# Side-chain chemistry of a minibinder for adenylate kinase

The binder covered a surface formed by two helices and their adjoining loops on adenylate kinase from an unclassified Rhizobium. Charged and polar side chains lay there beside nonpolar ones and exposed backbone. All structures and binding effects described here were computed, not measured.

Target sequence: MRIILLGPPGAGKGTQARHLATEYRIPQLSTGDMLRAAVSSGSDIGRKAADLMQSGELVPDDIVTGVVADRLFHEDCRTGFILDGFPRTIAQAQDLQKILRSSHAQIDAVISISVDENALAARIERRAEEARLSGQPVRDDDDPEVLKKRIHEFRQKIEPVVEFYETVGLLHTIDGMGSIERVSQQIDAILSAVRLSVNVKPTVASRF

Starting binder, 73 residues: GLENLTFDELLELIERADHSDPEAYREQARSYWLRFFRARRGPDWEPTPDQLDAFYDRLEMKFPNLRPYFARR

This is the structural model for those sequences.
Amino acid sequence: MRIILLGPPGAGKGTQARHLATEYRIPQLSTGDMLRAAVSSGSDIGRKAADLMQSGELVPDDIVTGVVADRLFHEDCRTGFILDGFPRTIAQAQDLQKILRSSHAQIDAVISISVDENALAARIERRAEEARLSGQPVRDDDDPEVLKKRIHEFRQKIEPVVEFYETVGLLHTIDGMGSIERVSQQIDAILSAVRLSVNVKPTVASRF
Amino acid sequence: GLENLTFDELLELIERADHSDPEAYREQARSYWLRFFRARRGPDWEPTPDQLDAFYDRLEMKFPNLRPYFARR
């Protein structure tokens, strides 16, 4: 099962990715973690990424894509994976298609976690108030107006990626405003239907 | 119409269409796909070449028997 998770900041995307990684016994591939691992490994692509990150520059799409491509060749990715934070641009989505096509593979589902920015901002404000009352530091991302701006920016940048996956029938949008369990149930329902459509082996019996 | 189909139903409709003329079949497949998304995104929506290629890849992956109709030369 080869899955992409899309979602703005505050949508709980990482929590859902970890849950799916456990359930399907496939690796969660966070862009940040893959970049850090590439930097630590001392590979050519990792050194280029490190130089850009130290200078405060954004890592270009071709470098991010190279890091992802190297990671997808690992043995643990043979039966599937969950991409978390990639692709973020149409160029990255197109490159991912080429990488997978060369191995006769494809993405099975793209899950877009939808949020209500006003409701999410209200949750953040309650969390910040609780932290202040308990003496905990307020997180940098606990400013509701900063969060709303980041959600808006995410939506604008991700729209070409969403359209790309929608036009090939891989896009599934879920309501991210419920509990973690209700969000997980929506994802599980979608992936169960996708699994029946592609006749993929059950995760529980994966050693056979 | 097409606005009431799921994407999987669209692919099944295309698969069941007449295959006897490969050029006409490719054009019909493209036409159904284009109508499906114009019903959802508006009459002026135009696909990119990459979106069309990805659509053909999806058809070939779902229905391997269609590969001769959409494979690049």

The binder's third helix ran past target Gln94, Gln97, Arg101 and Phe164, while its first two helices met the stretch from Glu163 to Gly169. Each round modified the best design so far, called the parent.

## 1. Q51M, M61F and K62R

The Q51M/M61F/K62R mutant was predicted to bind the target more avidly than the starting design. In binder helix 3, Gln51 had only grazed the target, whereas Met51 packed against target Glu163, Phe164 and Thr167. Phe61 kept methionine's contact with target Gln106 and added Ala105. Arg62 made no lasting contact. Better nonpolar packing plausibly helped, though no substitution was tested alone. All three were carried forward.

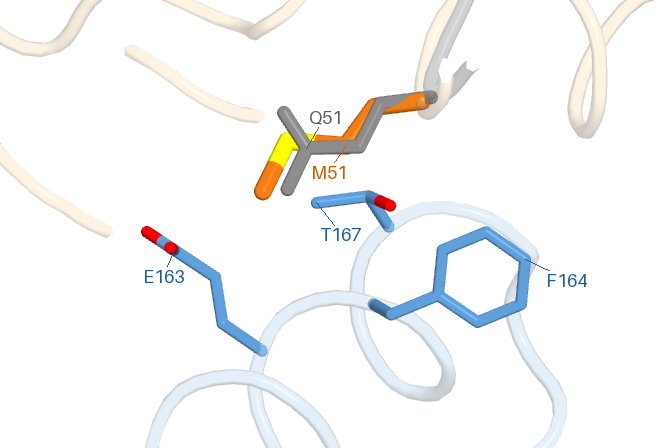
Q51M beside target Glu163, Phe164 and Thr167, with the old side chain gray, the new one orange and target residues blue. Each close-up shows one of several predicted models, with close polar atoms joined by dashes; the text counts only contacts that most of the models share.

## 2. D50A

With D50A swapped in, the binder ended up a much stronger one by prediction. Asp50, in helix 3, had hydrogen-bonded to target Gln94. Alanine gave up that bond but still packed on Gln94 and now touched Phe164, while binder Asp57 gained packing on target Gln97. Holding a carboxylate near an aromatic ring may have cost more than the hydrogen bond repaid. Ala50 joined the parent.

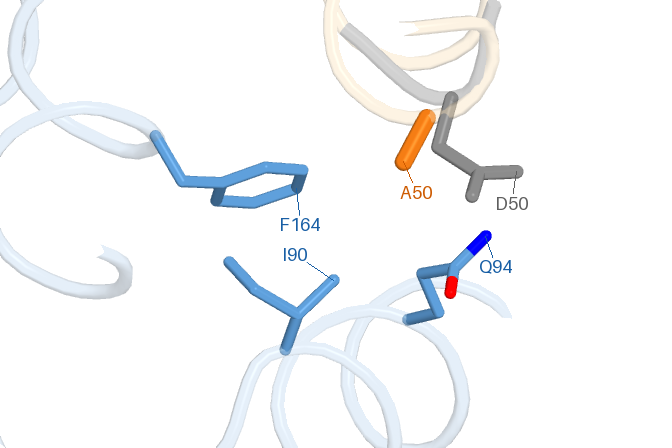
D50A with target Ile90, Gln94 and Phe164.

## 3. W45Y, A50W and A54T

The binder with W45Y, A50W and A54T was expected to bind far less avidly than the parent. Tyr45, in the loop before helix 3, hydrogen-bonded to target Glu163 as tryptophan had, and bonded to Thr167 instead of packing on it. Trp50 reached target Ile90, and both it and Thr54 bonded to Gln97. However, binder Asp57 lost packing on target Gln97 and Arg101, and binder Phe61 left Ala105. The added bulk may have displaced helix 3. The parent was kept.

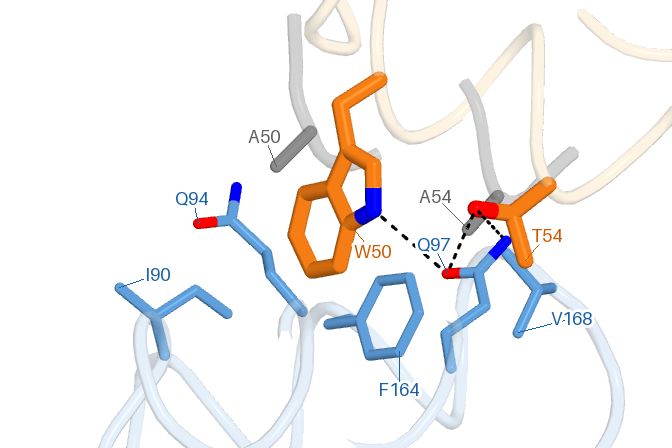
A50W and A54T with target Ile90, Gln94, Gln97, Phe164 and Val168.

## 4. F7E and R58E

The F7E/R58E mutant was predicted to bind much more weakly than the parent and was dropped. Phe7, in helix 1, had rested on target Val168 and Gly169. Arg58, in helix 3, had packed on target Val168 and Leu170 and hydrogen-bonded to the Val168 backbone. No reliable complex emerged, but glutamate seemed a poor substitute for either a nonpolar ring or a hydrogen-bond donor.

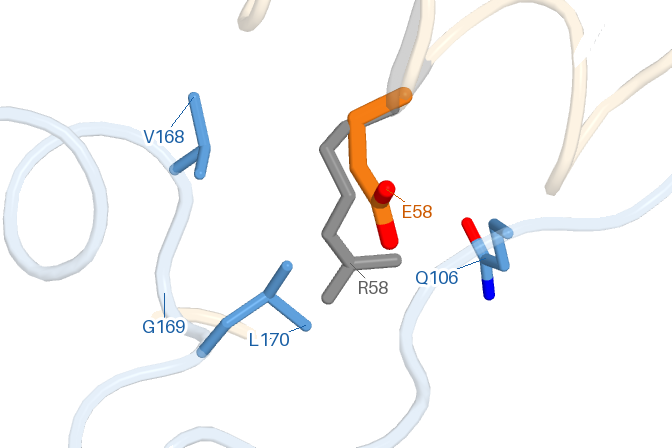
R58E laid onto the parent's pose, with target Gln106, Val168, Gly169 and Leu170.

## 5. F36H, R41K and F55L

Swapping in F36H, R41K and F55L left predicted binding about level with the parent's. Lys41, in helix 2, preserved arginine's salt bridges to target Glu163 and Glu166, though not its packing on Glu163. Position 36 made no steady contact as either residue, and position 55 only brushed target Val168. Keeping the positive charge apparently sufficed. The parent stayed unchanged.

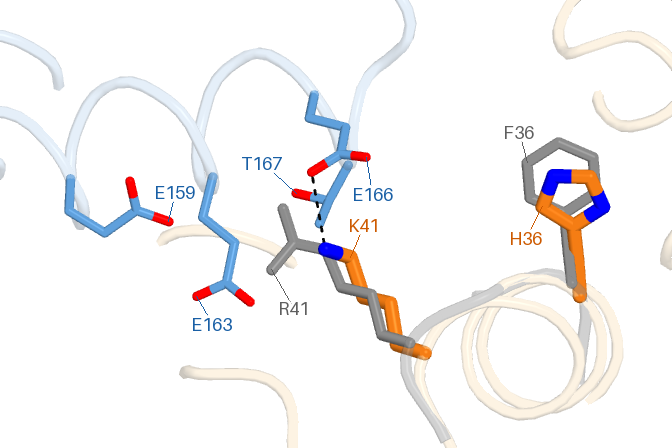
R41K and F36H with target Glu159, Glu163, Glu166 and Thr167.

## 6. F7Y, W45F and D57H

The binder with F7Y, W45F and D57H was expected to bind far less avidly than the parent. Tyr7 added a hydrogen bond to the backbone of target Thr167. Phe45, lacking the indole NH, lost the bond to target Glu163, and His57 lost aspartate's bond to Gln97 and salt bridge with Arg101. These losses probably outweighed the gain, and the set was discarded.

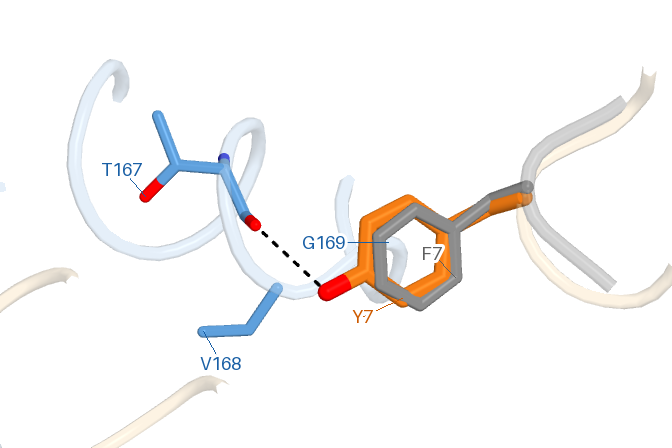
F7Y with target Thr167, Val168 and Gly169.

## 7. R41H, R58E and F61Y

The R41H/R58E/F61Y mutant had much weaker predicted binding than the parent and was not kept. Its placement on the target was uncertain. Mostly neutral histidine would poorly replace Arg41 beside target Glu163 and Glu166, and Glu58 could not donate to the Val168 backbone. Tyr61 added a hydroxyl to the ring that had lain on target Ala105 and Gln106. Their separate effects were unresolved.

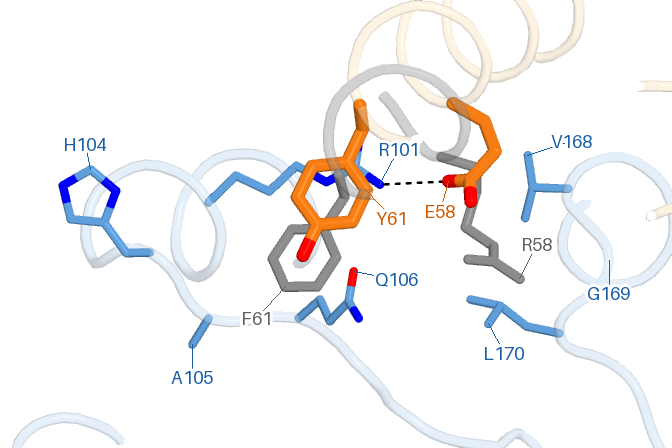
F61Y and R58E with target Arg101, His104, Ala105, Gln106, Val168, Gly169 and Leu170.

## 8. F7A and F61Y

Swapping in F7A and F61Y gave a far weaker binder in the prediction, so the parent stood. No dependable pose was found. Alanine removed the ring covering target Val168 and Gly169, a plausible cost, but the hydroxyl of Tyr61 could also have contributed.

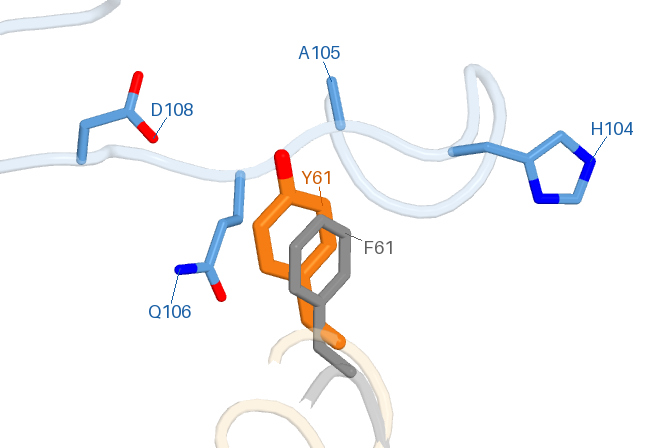
F61Y with target His104, Ala105, Gln106 and Asp108.

## 9. R58Y

The binder with R58Y was predicted to bind far less avidly than the parent and was rejected. It had no convincing pose, and here one substitution was responsible. A rigid ring probably could not reproduce the way arginine lay along target Val168 and Leu170 while donating a hydrogen bond to the backbone.

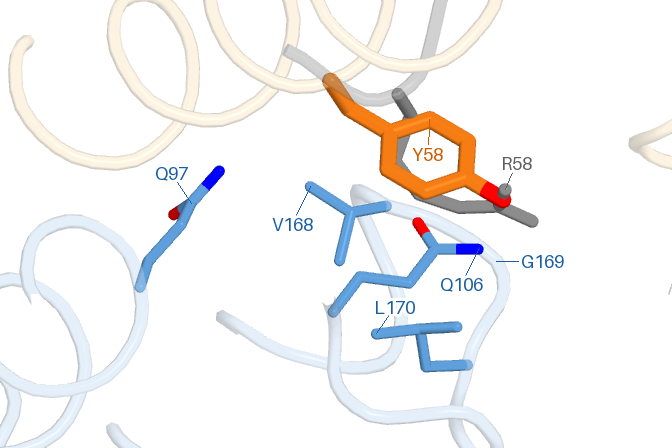
R58Y with target Gln97, Gln106, Val168, Gly169 and Leu170.

## 10. F7H and A54S

The F7H/A54S mutant was expected to bind much more weakly than the parent, and neither substitution was retained. Both added polarity at nonpolar contacts, position 7 against target Val168 and Gly169 and position 54 against Phe164. Without a trustworthy pose, that explanation remained tentative.

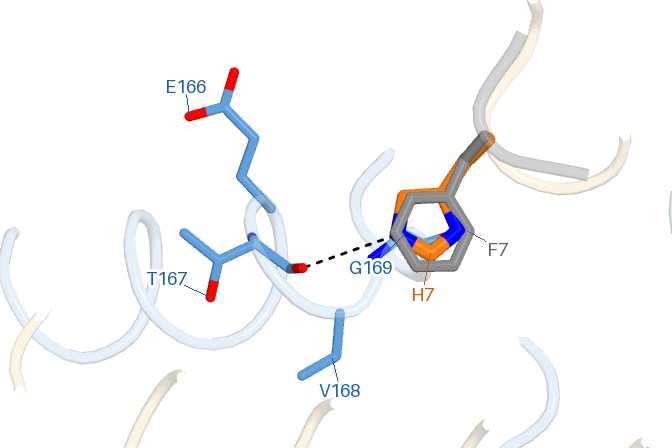
F7H with target Glu166, Thr167, Val168 and Gly169.

## 11. A54N

With A54N swapped in, the binder ended up weaker than the parent by prediction. Ala54 had simply packed on target Phe164. Asparagine added packing on Gln97 and Val168 and hydrogen bonds to Gln97 and the Phe164 backbone, but binder Met51 lost contact with target Thr167. Crowding, or stripping water from the amide, may have outweighed the new bonds. Alanine stayed.

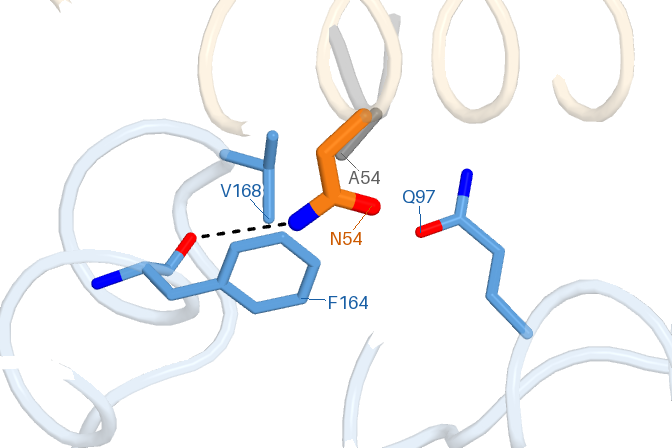
A54N with target Gln97, Phe164 and Val168.

## 12. F7W, F61L and R73P

The binder with F7W, F61L and R73P was predicted to bind far less avidly than the parent and was set aside. Trp7 extended the ring's packing to target Thr167, while Leu61 kept Gln106 but lost Ala105. Pro73 removed the binder's terminal arginine from near target Arg101, yet binder Arg58 now approached another positive residue, target Lys201. These mixed changes did not clearly explain so large a drop.

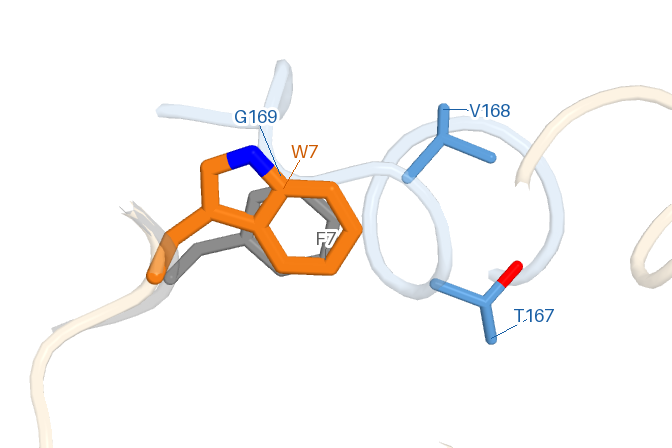
F7W with target Thr167, Val168 and Gly169.

## 13. F37V and A50K

The F37V/A50K mutant showed much weaker computed binding than the parent and went no further. No pose was reliable. In helix 2, valine shortened a side chain that had packed on target Glu166 and Thr167. Lysine put length and charge where alanine had fitted against target Gln94 and Phe164. Either could have hurt.

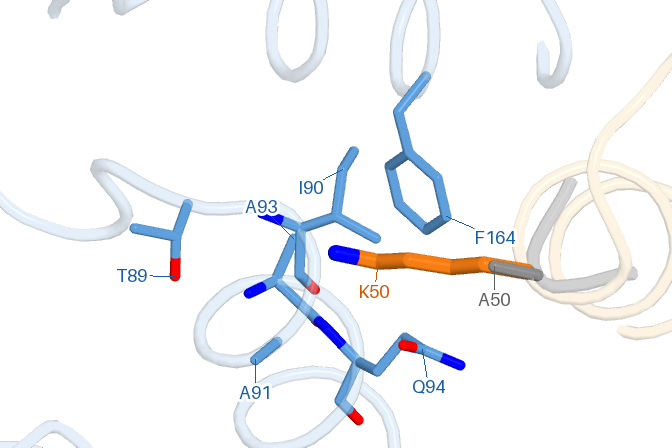
A50K laid onto the parent's pose, with target Thr89, Ile90, Ala91, Ala93, Gln94 and Phe164.

## 14. F37L

Swapping in F37L left a binder predicted to perform much like the parent. Leucine lost the contact with target Glu166 but still packed on Thr167, suggesting that an aromatic ring was unnecessary here. The parent kept Phe37.

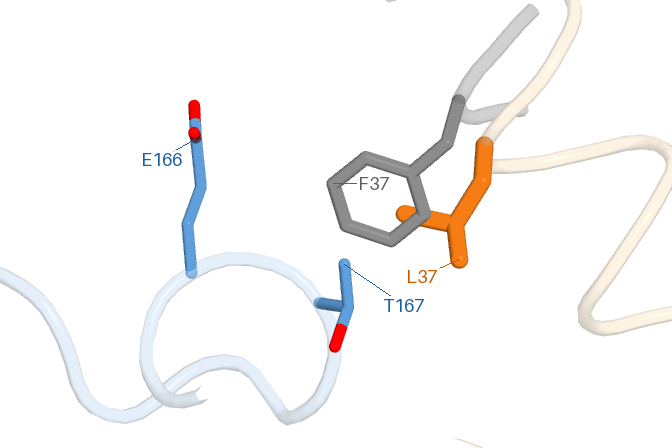
F37L with target Glu166 and Thr167.

## 15. D53E and R58D

The binder with D53E and R58D was expected to bind far less avidly than the parent and was discarded. It could not be placed with confidence. Glu53 lengthened a helix 3 side chain that had hydrogen-bonded to target Gln97. Asp58 removed the donor to the Val168 backbone, the likelier problem given round 9.

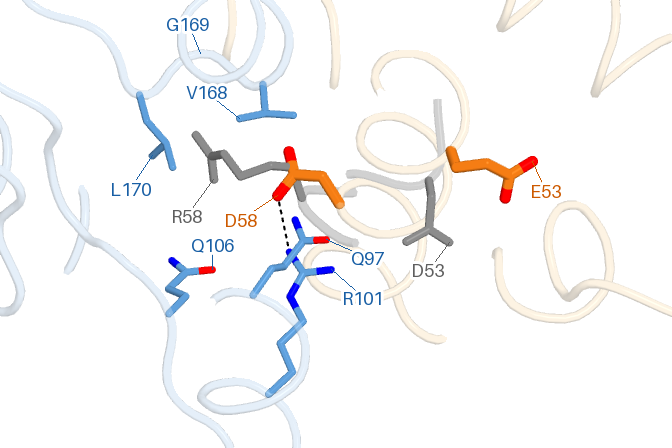
R58D and D53E with target Gln97, Arg101, Gln106, Val168, Gly169 and Leu170.

## 16. F7T and F37Y

The F7T/F37Y mutant was predicted to bind much more weakly than the parent, which was retained. Tyr37 added hydrogen bonds to the backbone of target Glu166, Thr167 and Gly169, and binder Arg58 also reached Gly169. Thr7 touched Gly169 but no longer covered Val168. The lost packing, or the cost of burying a hydroxyl, may have exceeded these gains.

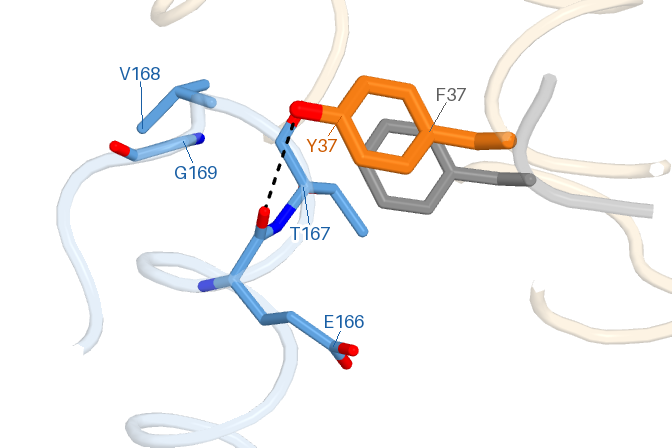
F37Y with target Glu166, Thr167, Val168 and Gly169.

## 17. F37L and R41K

With F37L and R41K swapped in, predicted binding ended up stronger than the parent's. Leu37 packed on target Thr167, and Lys41 kept arginine's packing on Glu163 and salt bridges to Glu163 and Glu166. Binder Asp53 gained a salt bridge with target Arg101, while binder Asp57 lost its packing there. F37L alone had been neutral, as had the set containing R41K, so these neighbors in helix 2 may have fitted better as a pair. Both were kept.

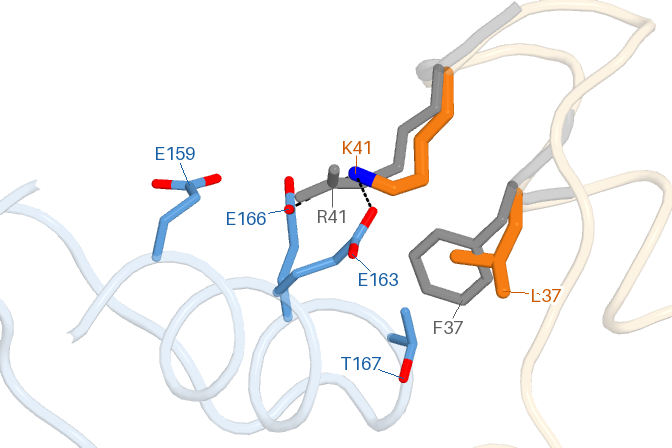
R41K and F37L with target Glu159, Glu163, Glu166 and Thr167.

## What this target wants from a binder

The best design came from round 17 and carried F37L, R41K, D50A, Q51M, M61F and K62R. It had a confidently modelled interface and far stronger predicted binding than the start.

Final binder: GLENLTFDELLELIERADHSDPEAYREQARSYWLRFLRARKGPDWEPTPAMLDAFYDRLEFRFPNLRPYFARR

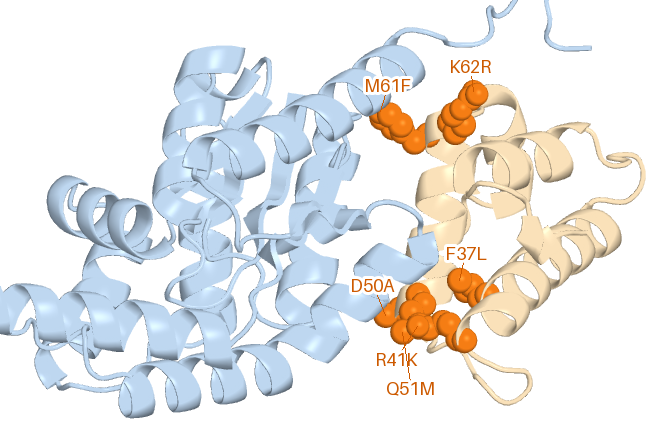
The whole final complex, target pale blue and binder pale orange, with side chains that differ from the start as orange spheres.

The predictions favored nonpolar binder residues around target Phe164 and Thr167: small alanines at 50 and 54, methionine at 51 and leucine at 37. They also favored Phe7 over target Val168 and Gly169, and Phe61 over Ala105 and Gln106, although those positions were never varied alone.

The favored polar residues matched specific partners. Binder Lys41 faced target Glu163 and Glu166, while Asp53 and Asp57 faced Gln97 and Arg101. Trp45 donated a hydrogen bond to Glu163, and Trp33 and Arg58 donated to the backbones of Thr167 and Val168, respectively.

The predictions argued against replacing Arg58 or Phe7, and against larger or more polar residues at 50 and 54. Extra hydrogen bonds were no guarantee of stronger predicted binding, and the largest gain came from a substitution that gave one up.